Design review of a minibinder against an HTH gntR-type domain-containing protein

The target is an HTH gntR-type domain-containing protein from Pseudomonadota, possibly one domain of a longer chain. Its site spans several helices, with neighbouring strands and loops.

Target sequence: MSEPARPVYLKLRDMIAAAIMDGRYAEGAMLPSVRAFAAEQGANPLTVAKAYQQFQSDGLVAVQRGVGMYVTKGAADKLRTAERQAFLSGEWPEIKARMQRLRIDPAALLTQESA

The starting binder is a helical protein of 89 residues: DSEEDKKEEAQILYELNKAYINGDDKELLKIAKKLLKRQYKMGDSEEDFEEDLKLVSDEEIIKEAKIDFENDPEFREAVREGIEIVLNQ

Backbone model:
Amino acid sequence: MSEPARPVYLKLRDMIAAAIMDGRYAEGAMLPSVRAFAAEQGANPLTVAKAYQQFQSDGLVAVQRGVGMYVTKGAADKLRTAERQAFLSGEWPEIKARMQRLRIDPAALLTQESA
Amino acid sequence: DSEEDKKEEAQILYELNKAYINGDDKELLKIAKKLLKRQYKMGDSEEDFEEDLKLVSDEEIIKEAKIDFENDPEFREAVREGIEIVLNQ
């Protein structure tokens, strides 16, 4: 057996975070049920519940008994702030170093010049 | 109660860590199921948990618990905090 891979629930967490930040799960909107989300992603329901619990623990989703789970007020902004900092401090320096190694000019990429 | 809820989770994490360190897969499975059931209380009934638990093999539950200890720094920090809560009671 190869070495253990990244926990599946972290992949699901990333997907849910993106959906909240992109507005696919709007503030006040209901998340899919654990079973429905599991079916969509081809994941087991217990792994989905694990990911959902982290969002609940962080105050990003809440349970309304008898109804389900919903996205809390300010969740998208809170996630966006945290994700921006993680990107700028962790991912961006590595991307920048690689672009320098490959001699890619960021300004050219962002402005997209046709010749 | 948020404080009582944190103490309950801390106890589960403490016991899970003990089972993991001891290599006791039978106990690890038992405690992992307790943690999964606690995490499942998000708007679904206990009957739904038991139905979904049947969809997951015991071996997969053990494997996922070990992956959490080995490859998830956030989980390990949660375990460390849980141990501190238990030992400081």

At the start, the binder's second and third helices lie against target Pro45, Leu46, Ala49 and Gln53. Acidic binder side chains pair with target Arg13, Arg35 and Lys50, and the fourth helix reaches the target's N-terminal loop.

All structures and effects described here come from computational predictions of the interface, and none is measured. Each step makes one or more swaps in the reference, meaning the best binder so far, and is compared with it.

Step 1. With Gly43Ile and Leu55Phe, the modelled interaction gets much stronger. Binder Gly43, in the second helix, only grazes target Val63, whereas isoleucine settles among target Ala49, Tyr52, Gln53, Gln56, Val63 and Met69. Position 55, in the third helix, goes from brushing target Pro45 to having no lasting contact. Filling a largely nonpolar patch with isoleucine is the likelier explanation, although the swaps are not tested separately. This design becomes the reference.

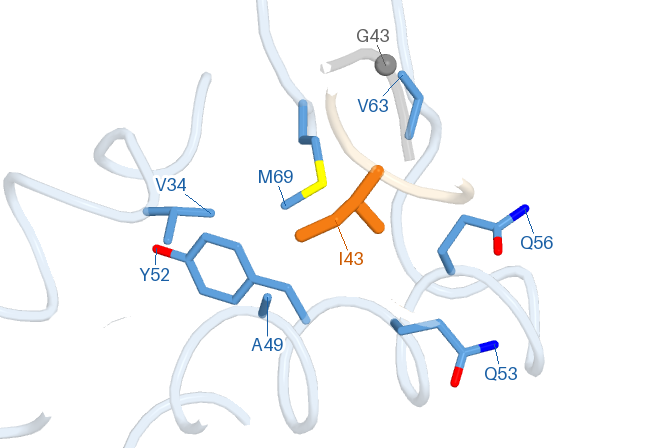
Gly43Ile near target Ala49, Tyr52, Gln53 and Met69, with the old binder laid onto the new pose, the old side chain gray, the new one orange and target residues blue. Dashes in these pictures mark polar contacts in a single prediction; the discussion ignores those that don't recur across predictions.

Step 2. Met42Gln, Asp48Trp and Asp68Phe together are expected to hurt badly. In the second helix, binder Gln42 keeps methionine's contact with target Gln53 and adds a hydrogen bond. In the third, Trp48 rests on target Arg35, which aspartate hardly reached. In the fourth, Phe68 trades a salt bridge to target Lys50 for packing against that lysine and Tyr9. These contacts do not single out a cause, and the reference stays.

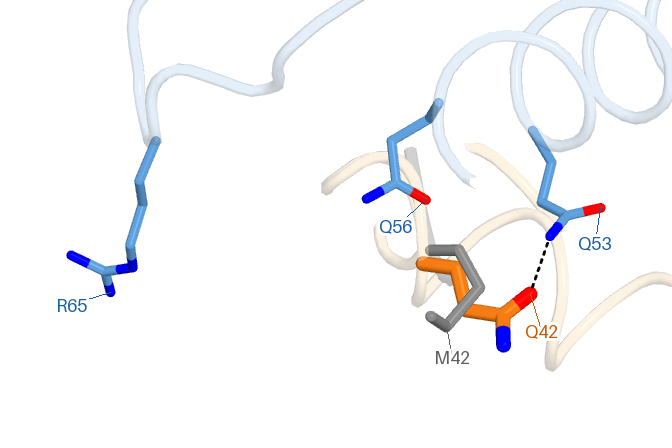
Met42Gln with target Gln53, Gln56 and Arg65.

Step 3. Leu36His is expected to help. Leucine at this second-helix position only skims target Leu46, while histidine packs against it, and binder Gln39 gains contact with target Lys50. The flat ring may fit this surface more closely than a branched side chain. His36 is carried forward.

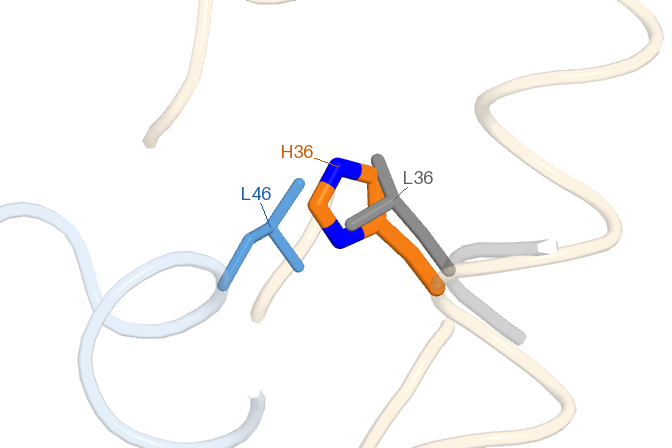
Leu36His beside target Leu46.

Step 4. Ile61Trp, Asn71Tyr and Asp72Leu make the modelled interaction far weaker. In the reference's fourth helix, Ile61 lies on target Leu46, and Asn71 hydrogen-bonds to the backbone of target Ala5. Asp72, in the following loop, hydrogen-bonds to target Tyr9. The variant cannot be placed reliably on the target, so its contacts are unknown. Crowding by tryptophan or loss of the aspartate's bond could be responsible. All three swaps are dropped.

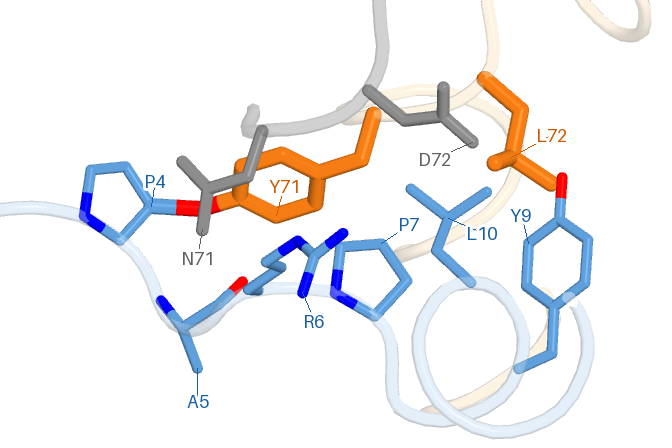
Asn71Tyr and Asp72Leu with target Pro4, Ala5, Pro7 and Tyr9.

Step 5. Asn71Leu leaves the modelled interaction about the same. Leucine gives up asparagine's contacts with target Pro4 and Ala5, including the backbone hydrogen bond, and leans on target Pro7. That bond therefore seems dispensable, which shifts suspicion in step 4 toward the other swaps. The reference keeps Asn71.

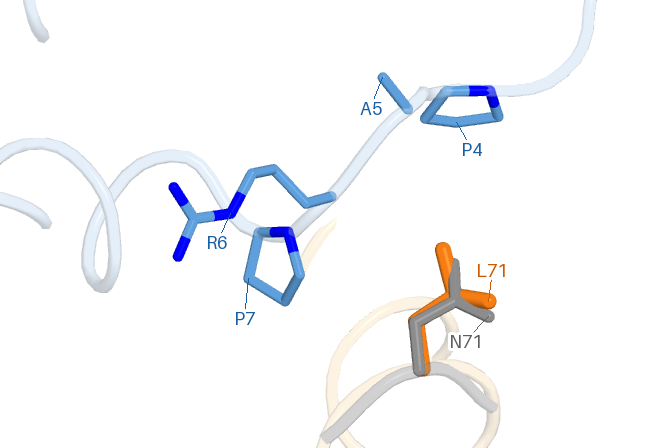
Asn71Leu beside target Pro4, Ala5, Arg6 and Pro7.

Step 6. Pairing Ile43Tyr with Phe49Val is expected to hurt greatly. Binder Tyr43 keeps target Ala49 and reaches Val34, but loses target Tyr52, Gln53 and Met69. In the third helix, valine loses the contact Phe49 made with target Leu46. Tyrosine may be too bulky for its patch and valine too short to reach its partner, and either could explain the result. Neither is kept.

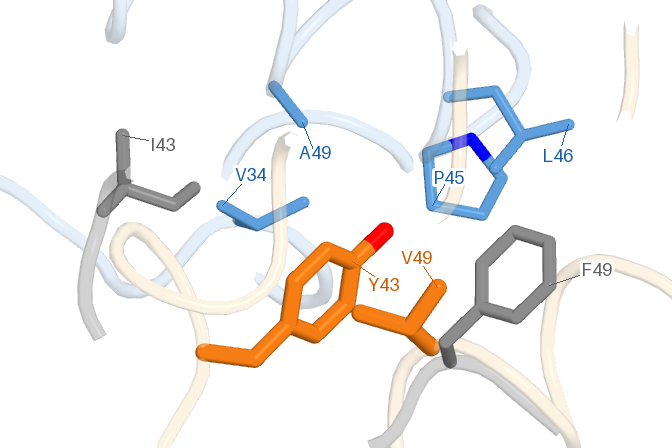
Ile43Tyr and Phe49Val with target Val34, Pro45, Leu46 and Ala49, the old binder laid onto the new pose.

Step 7. The swaps are Glu9Lys, Ile43Val and Ile67Ser, and the modelled interaction gets weaker. Binder position 9, in the first helix, has no stable target contact either way. Val43 loses target Ala49 but holds the rest of its patch. In the fourth helix, Ser67 loses isoleucine's packing on target Ala5 and Pro7, and the hydrogen bonds from binder Glu60 and Asn71 also disappear. A looser hold on the N-terminal loop is one plausible cause. The reference stands.

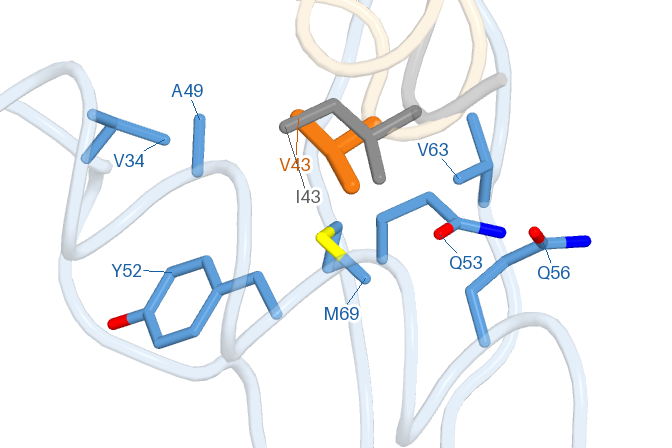
Ile43Val among target Ala49, Tyr52, Gln53 and Met69.

Step 8. Arg38Trp, Asp44Gly and Ser45Ile are expected to help. Neither Arg38 in the binder's second helix nor Ser45 in its third engages the target steadily, but Trp38 lies against target Gln53 and Ile45 against target Val34. In the loop between the helices, glycine gives up most of aspartate's contact with target Val63 and Arg65. The added nonpolar packing probably outweighs that loss, though no single swap can take the credit. All three enter the reference.

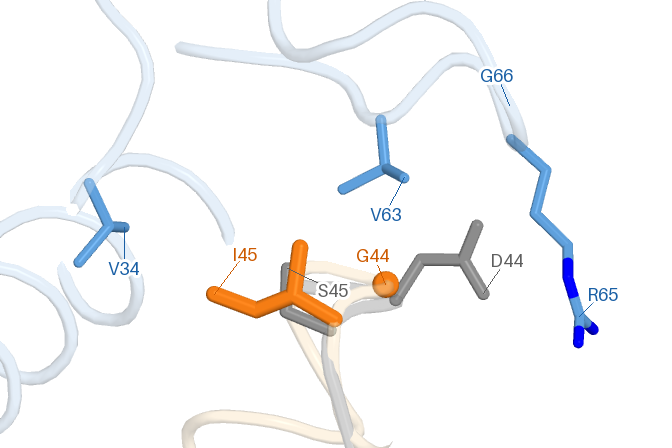
Asp44Gly and Ser45Ile with target Val34, Val63, Arg65 and Gly66.

Step 9. Ala65Ser with Asn71Glu is expected to make little difference. Binder position 65, in the fourth helix, stays out of contact. Glu71 loses the backbone hydrogen bond and merely brushes target Pro4, Ala5 and Pro7, again suggesting that little depends on this side chain. Neither swap is adopted.

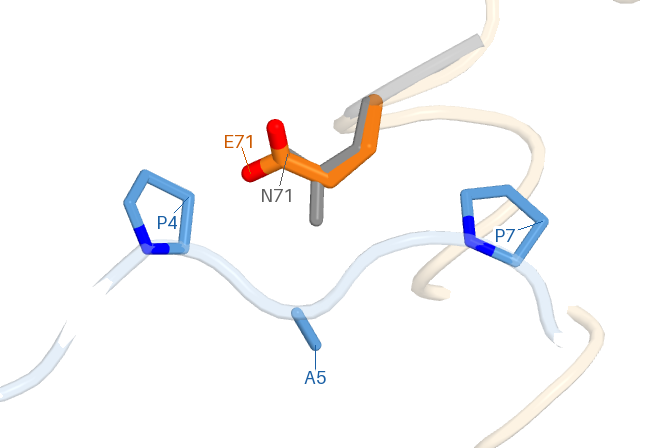
Asn71Glu near target Pro4, Ala5 and Pro7.

Step 10. After Asp48Gln, Glu60Tyr and Asp68Trp, the modelled interaction is essentially unchanged. Binder Gln48 still touches target Arg35, but without a salt bridge. Tyr60, in the fourth helix, loses glutamate's hydrogen bond to target Asn44. Trp68 exchanges a salt bridge with target Lys50 for packing across target Pro7, Tyr9 and Lys50. The new packing may offset the polar losses, or those bonds may be worth little. The reference is retained.

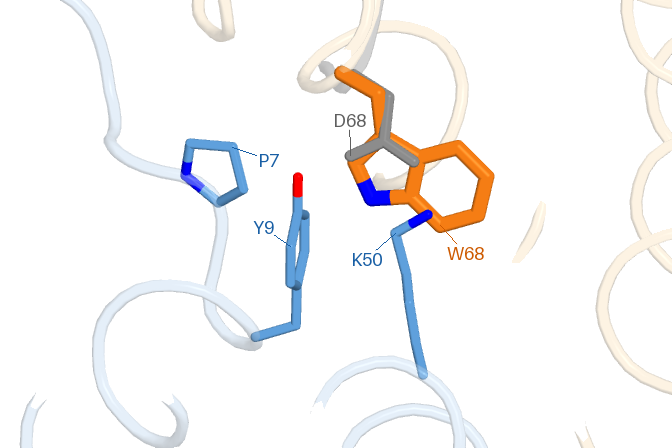
Asp68Trp with target Pro7, Tyr9 and Lys50.

Step 11. Glu74Gln is expected neither to help nor to hurt. This fifth-helix residue goes from a salt bridge with target Arg13 to a hydrogen bond, so a neutral polar partner appears sufficient. Glu74 stays in the reference.

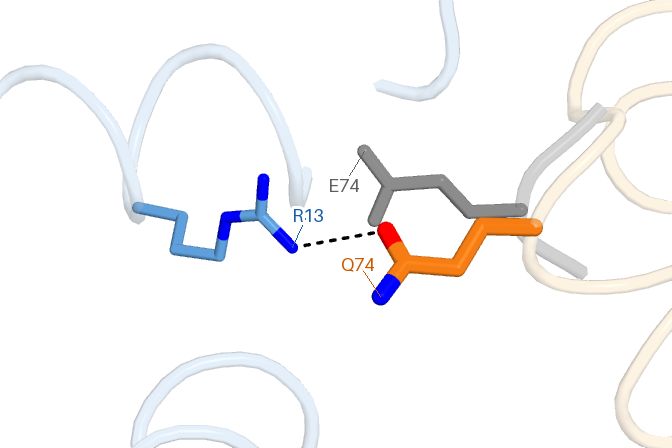
Glu74Gln beside target Arg13.

Step 12. With Gln39Met and Asp48Trp, the modelled interaction holds roughly level. In the second helix, methionine lies along target Lys50 and Gln53 as glutamine did. Binder Trp48 keeps contact with target Arg35 without the salt bridge, and binder Tyr40 loses its hydrogen bond to the backbone of target Pro45. Since Trp48 is tolerated here, it is unlikely to explain step 2 alone. Neither swap is carried forward.

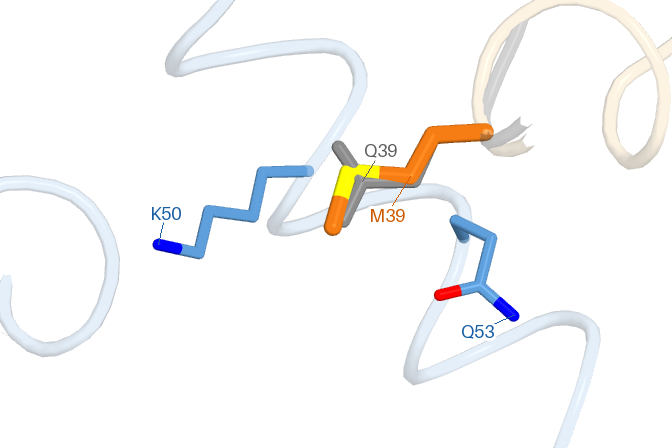
Gln39Met alongside target Lys50 and Gln53.

Step 13. Asp52Phe, Ile67Asp and Phe69Tyr are expected to hurt severely. In the third helix, binder Phe52 contacts target Val34, Arg35 and Pro45, but that arginine loses its salt bridges to binder positions 52 and 48. Asp67 loses isoleucine's contact with target Pro7, while position 69 remains off the interface. Leaving the arginine without these acids or uncovering the proline could be costly, despite a new salt bridge from binder Glu64 to target Lys50. The swaps are discarded.

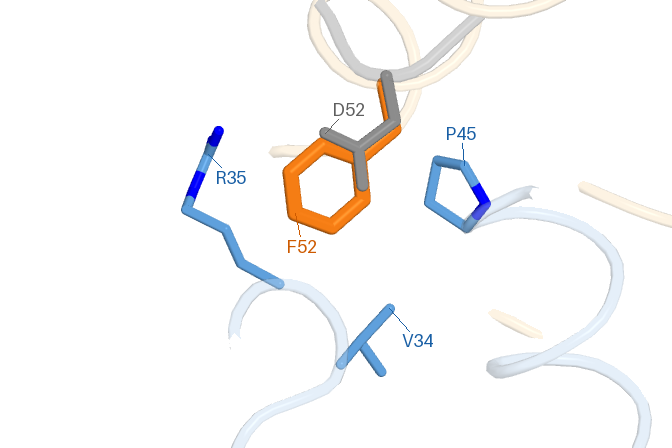
Asp52Phe with target Val34, Arg35 and Pro45.

Step 14. Ile43Val on its own leaves the modelled interaction much as it was. Valine loses target Ala49 but keeps Tyr52, Gln53 and Met69, which appears to be enough. This points to Ile67Ser as the likelier cause in step 7, although the reference has changed since then. Ile43 is retained.

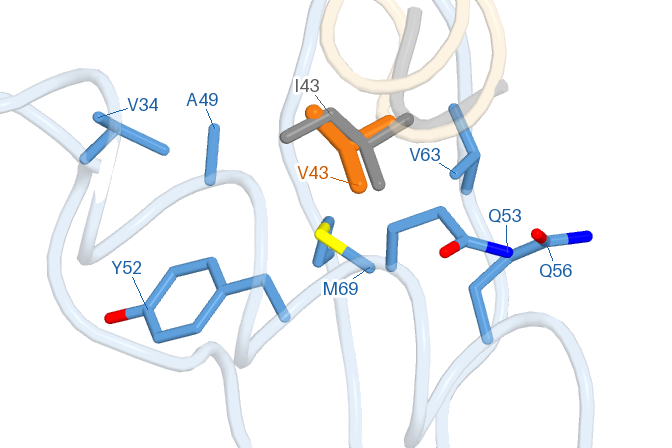
Ile43Val with target Ala49, Tyr52, Gln53 and Met69.

Step 15. Glu60Asp is expected to have no appreciable effect. The shorter acid no longer hydrogen-bonds to target Asn44, suggesting, in line with step 10, that this bond adds little. The reference keeps Glu60.

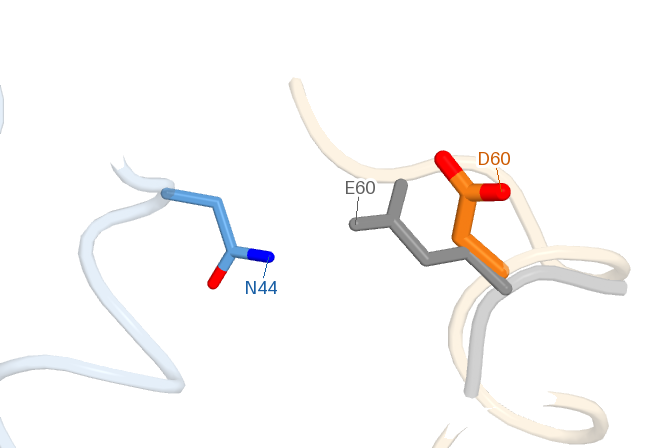
Glu60Asp near target Asn44.

Step 16. Under Asn71Trp, the modelled interaction stays about as strong. Tryptophan spreads over target Pro4, Ala5, Arg6 and Pro7, and its hydrogen bond goes to the backbone of Pro4 in place of Ala5. The contacts do not explain why the wider coverage brings no gain. The swap is not adopted.

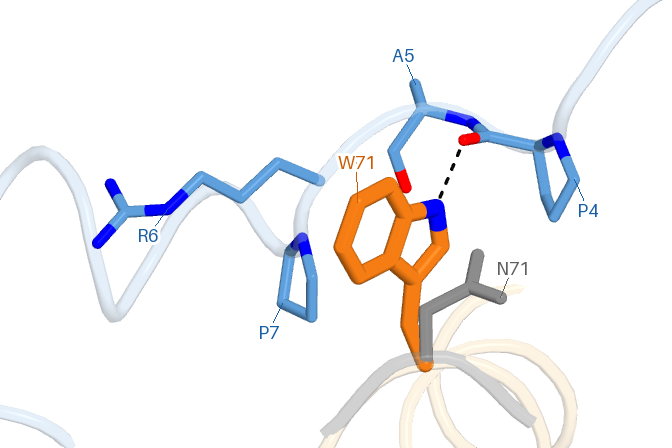
Asn71Trp with target Pro4, Ala5, Arg6 and Pro7.

The best design overall is the reference from step 8, whose modelled interaction is far stronger than the start's and whose interface is predicted with confidence. It carries Leu36His, Arg38Trp, Gly43Ile, Asp44Gly, Ser45Ile and Leu55Phe.

Final sequence: DSEEDKKEEAQILYELNKAYINGDDKELLKIAKKLHKWQYKMIGIEEDFEEDLKFVSDEEIIKEAKIDFENDPEFREAVREGIEIVLNQ

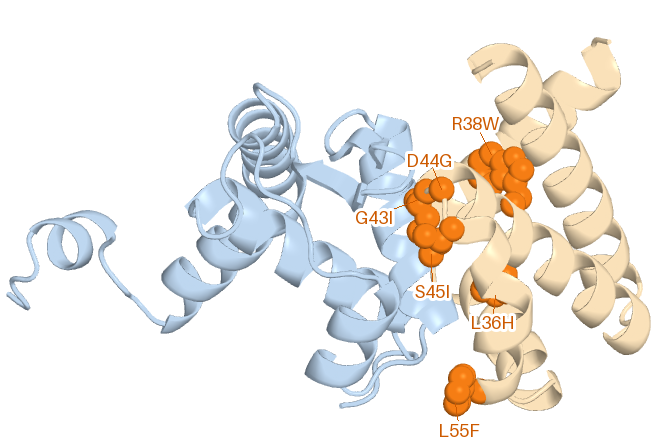
The whole final complex, with the target pale blue, the binder pale orange and side chains that differ from the start as orange spheres.

The predictions favor a binder that covers the target's nonpolar patches with side chains of fitting size. Binder position 43 suits isoleucine or valine against target Tyr52, Gln53 and Met69. Target Leu46 is surrounded by binder His36, Tyr40, Phe49, Val56 and Ile61, with histidine preferred to leucine at 36. Grouped swaps also support, less directly, tryptophan at binder position 38, isoleucine at 45 and 67, and aspartate at 52 and 72, facing target Arg35 and Tyr9 respectively.

Binder positions 39, 48, 60, 71 and 74 appear more forgiving, and several of their polar bonds can be lost at little predicted cost. The changes to avoid, all inferred from combined swaps, are glycine or tyrosine at 43, a small residue at 49, a bulky one at 61, a polar one at 67, and nonpolar replacements at 52 or 72. Met42Gln and Asp68Phe also remain suspect, although tryptophan is tolerated at 68.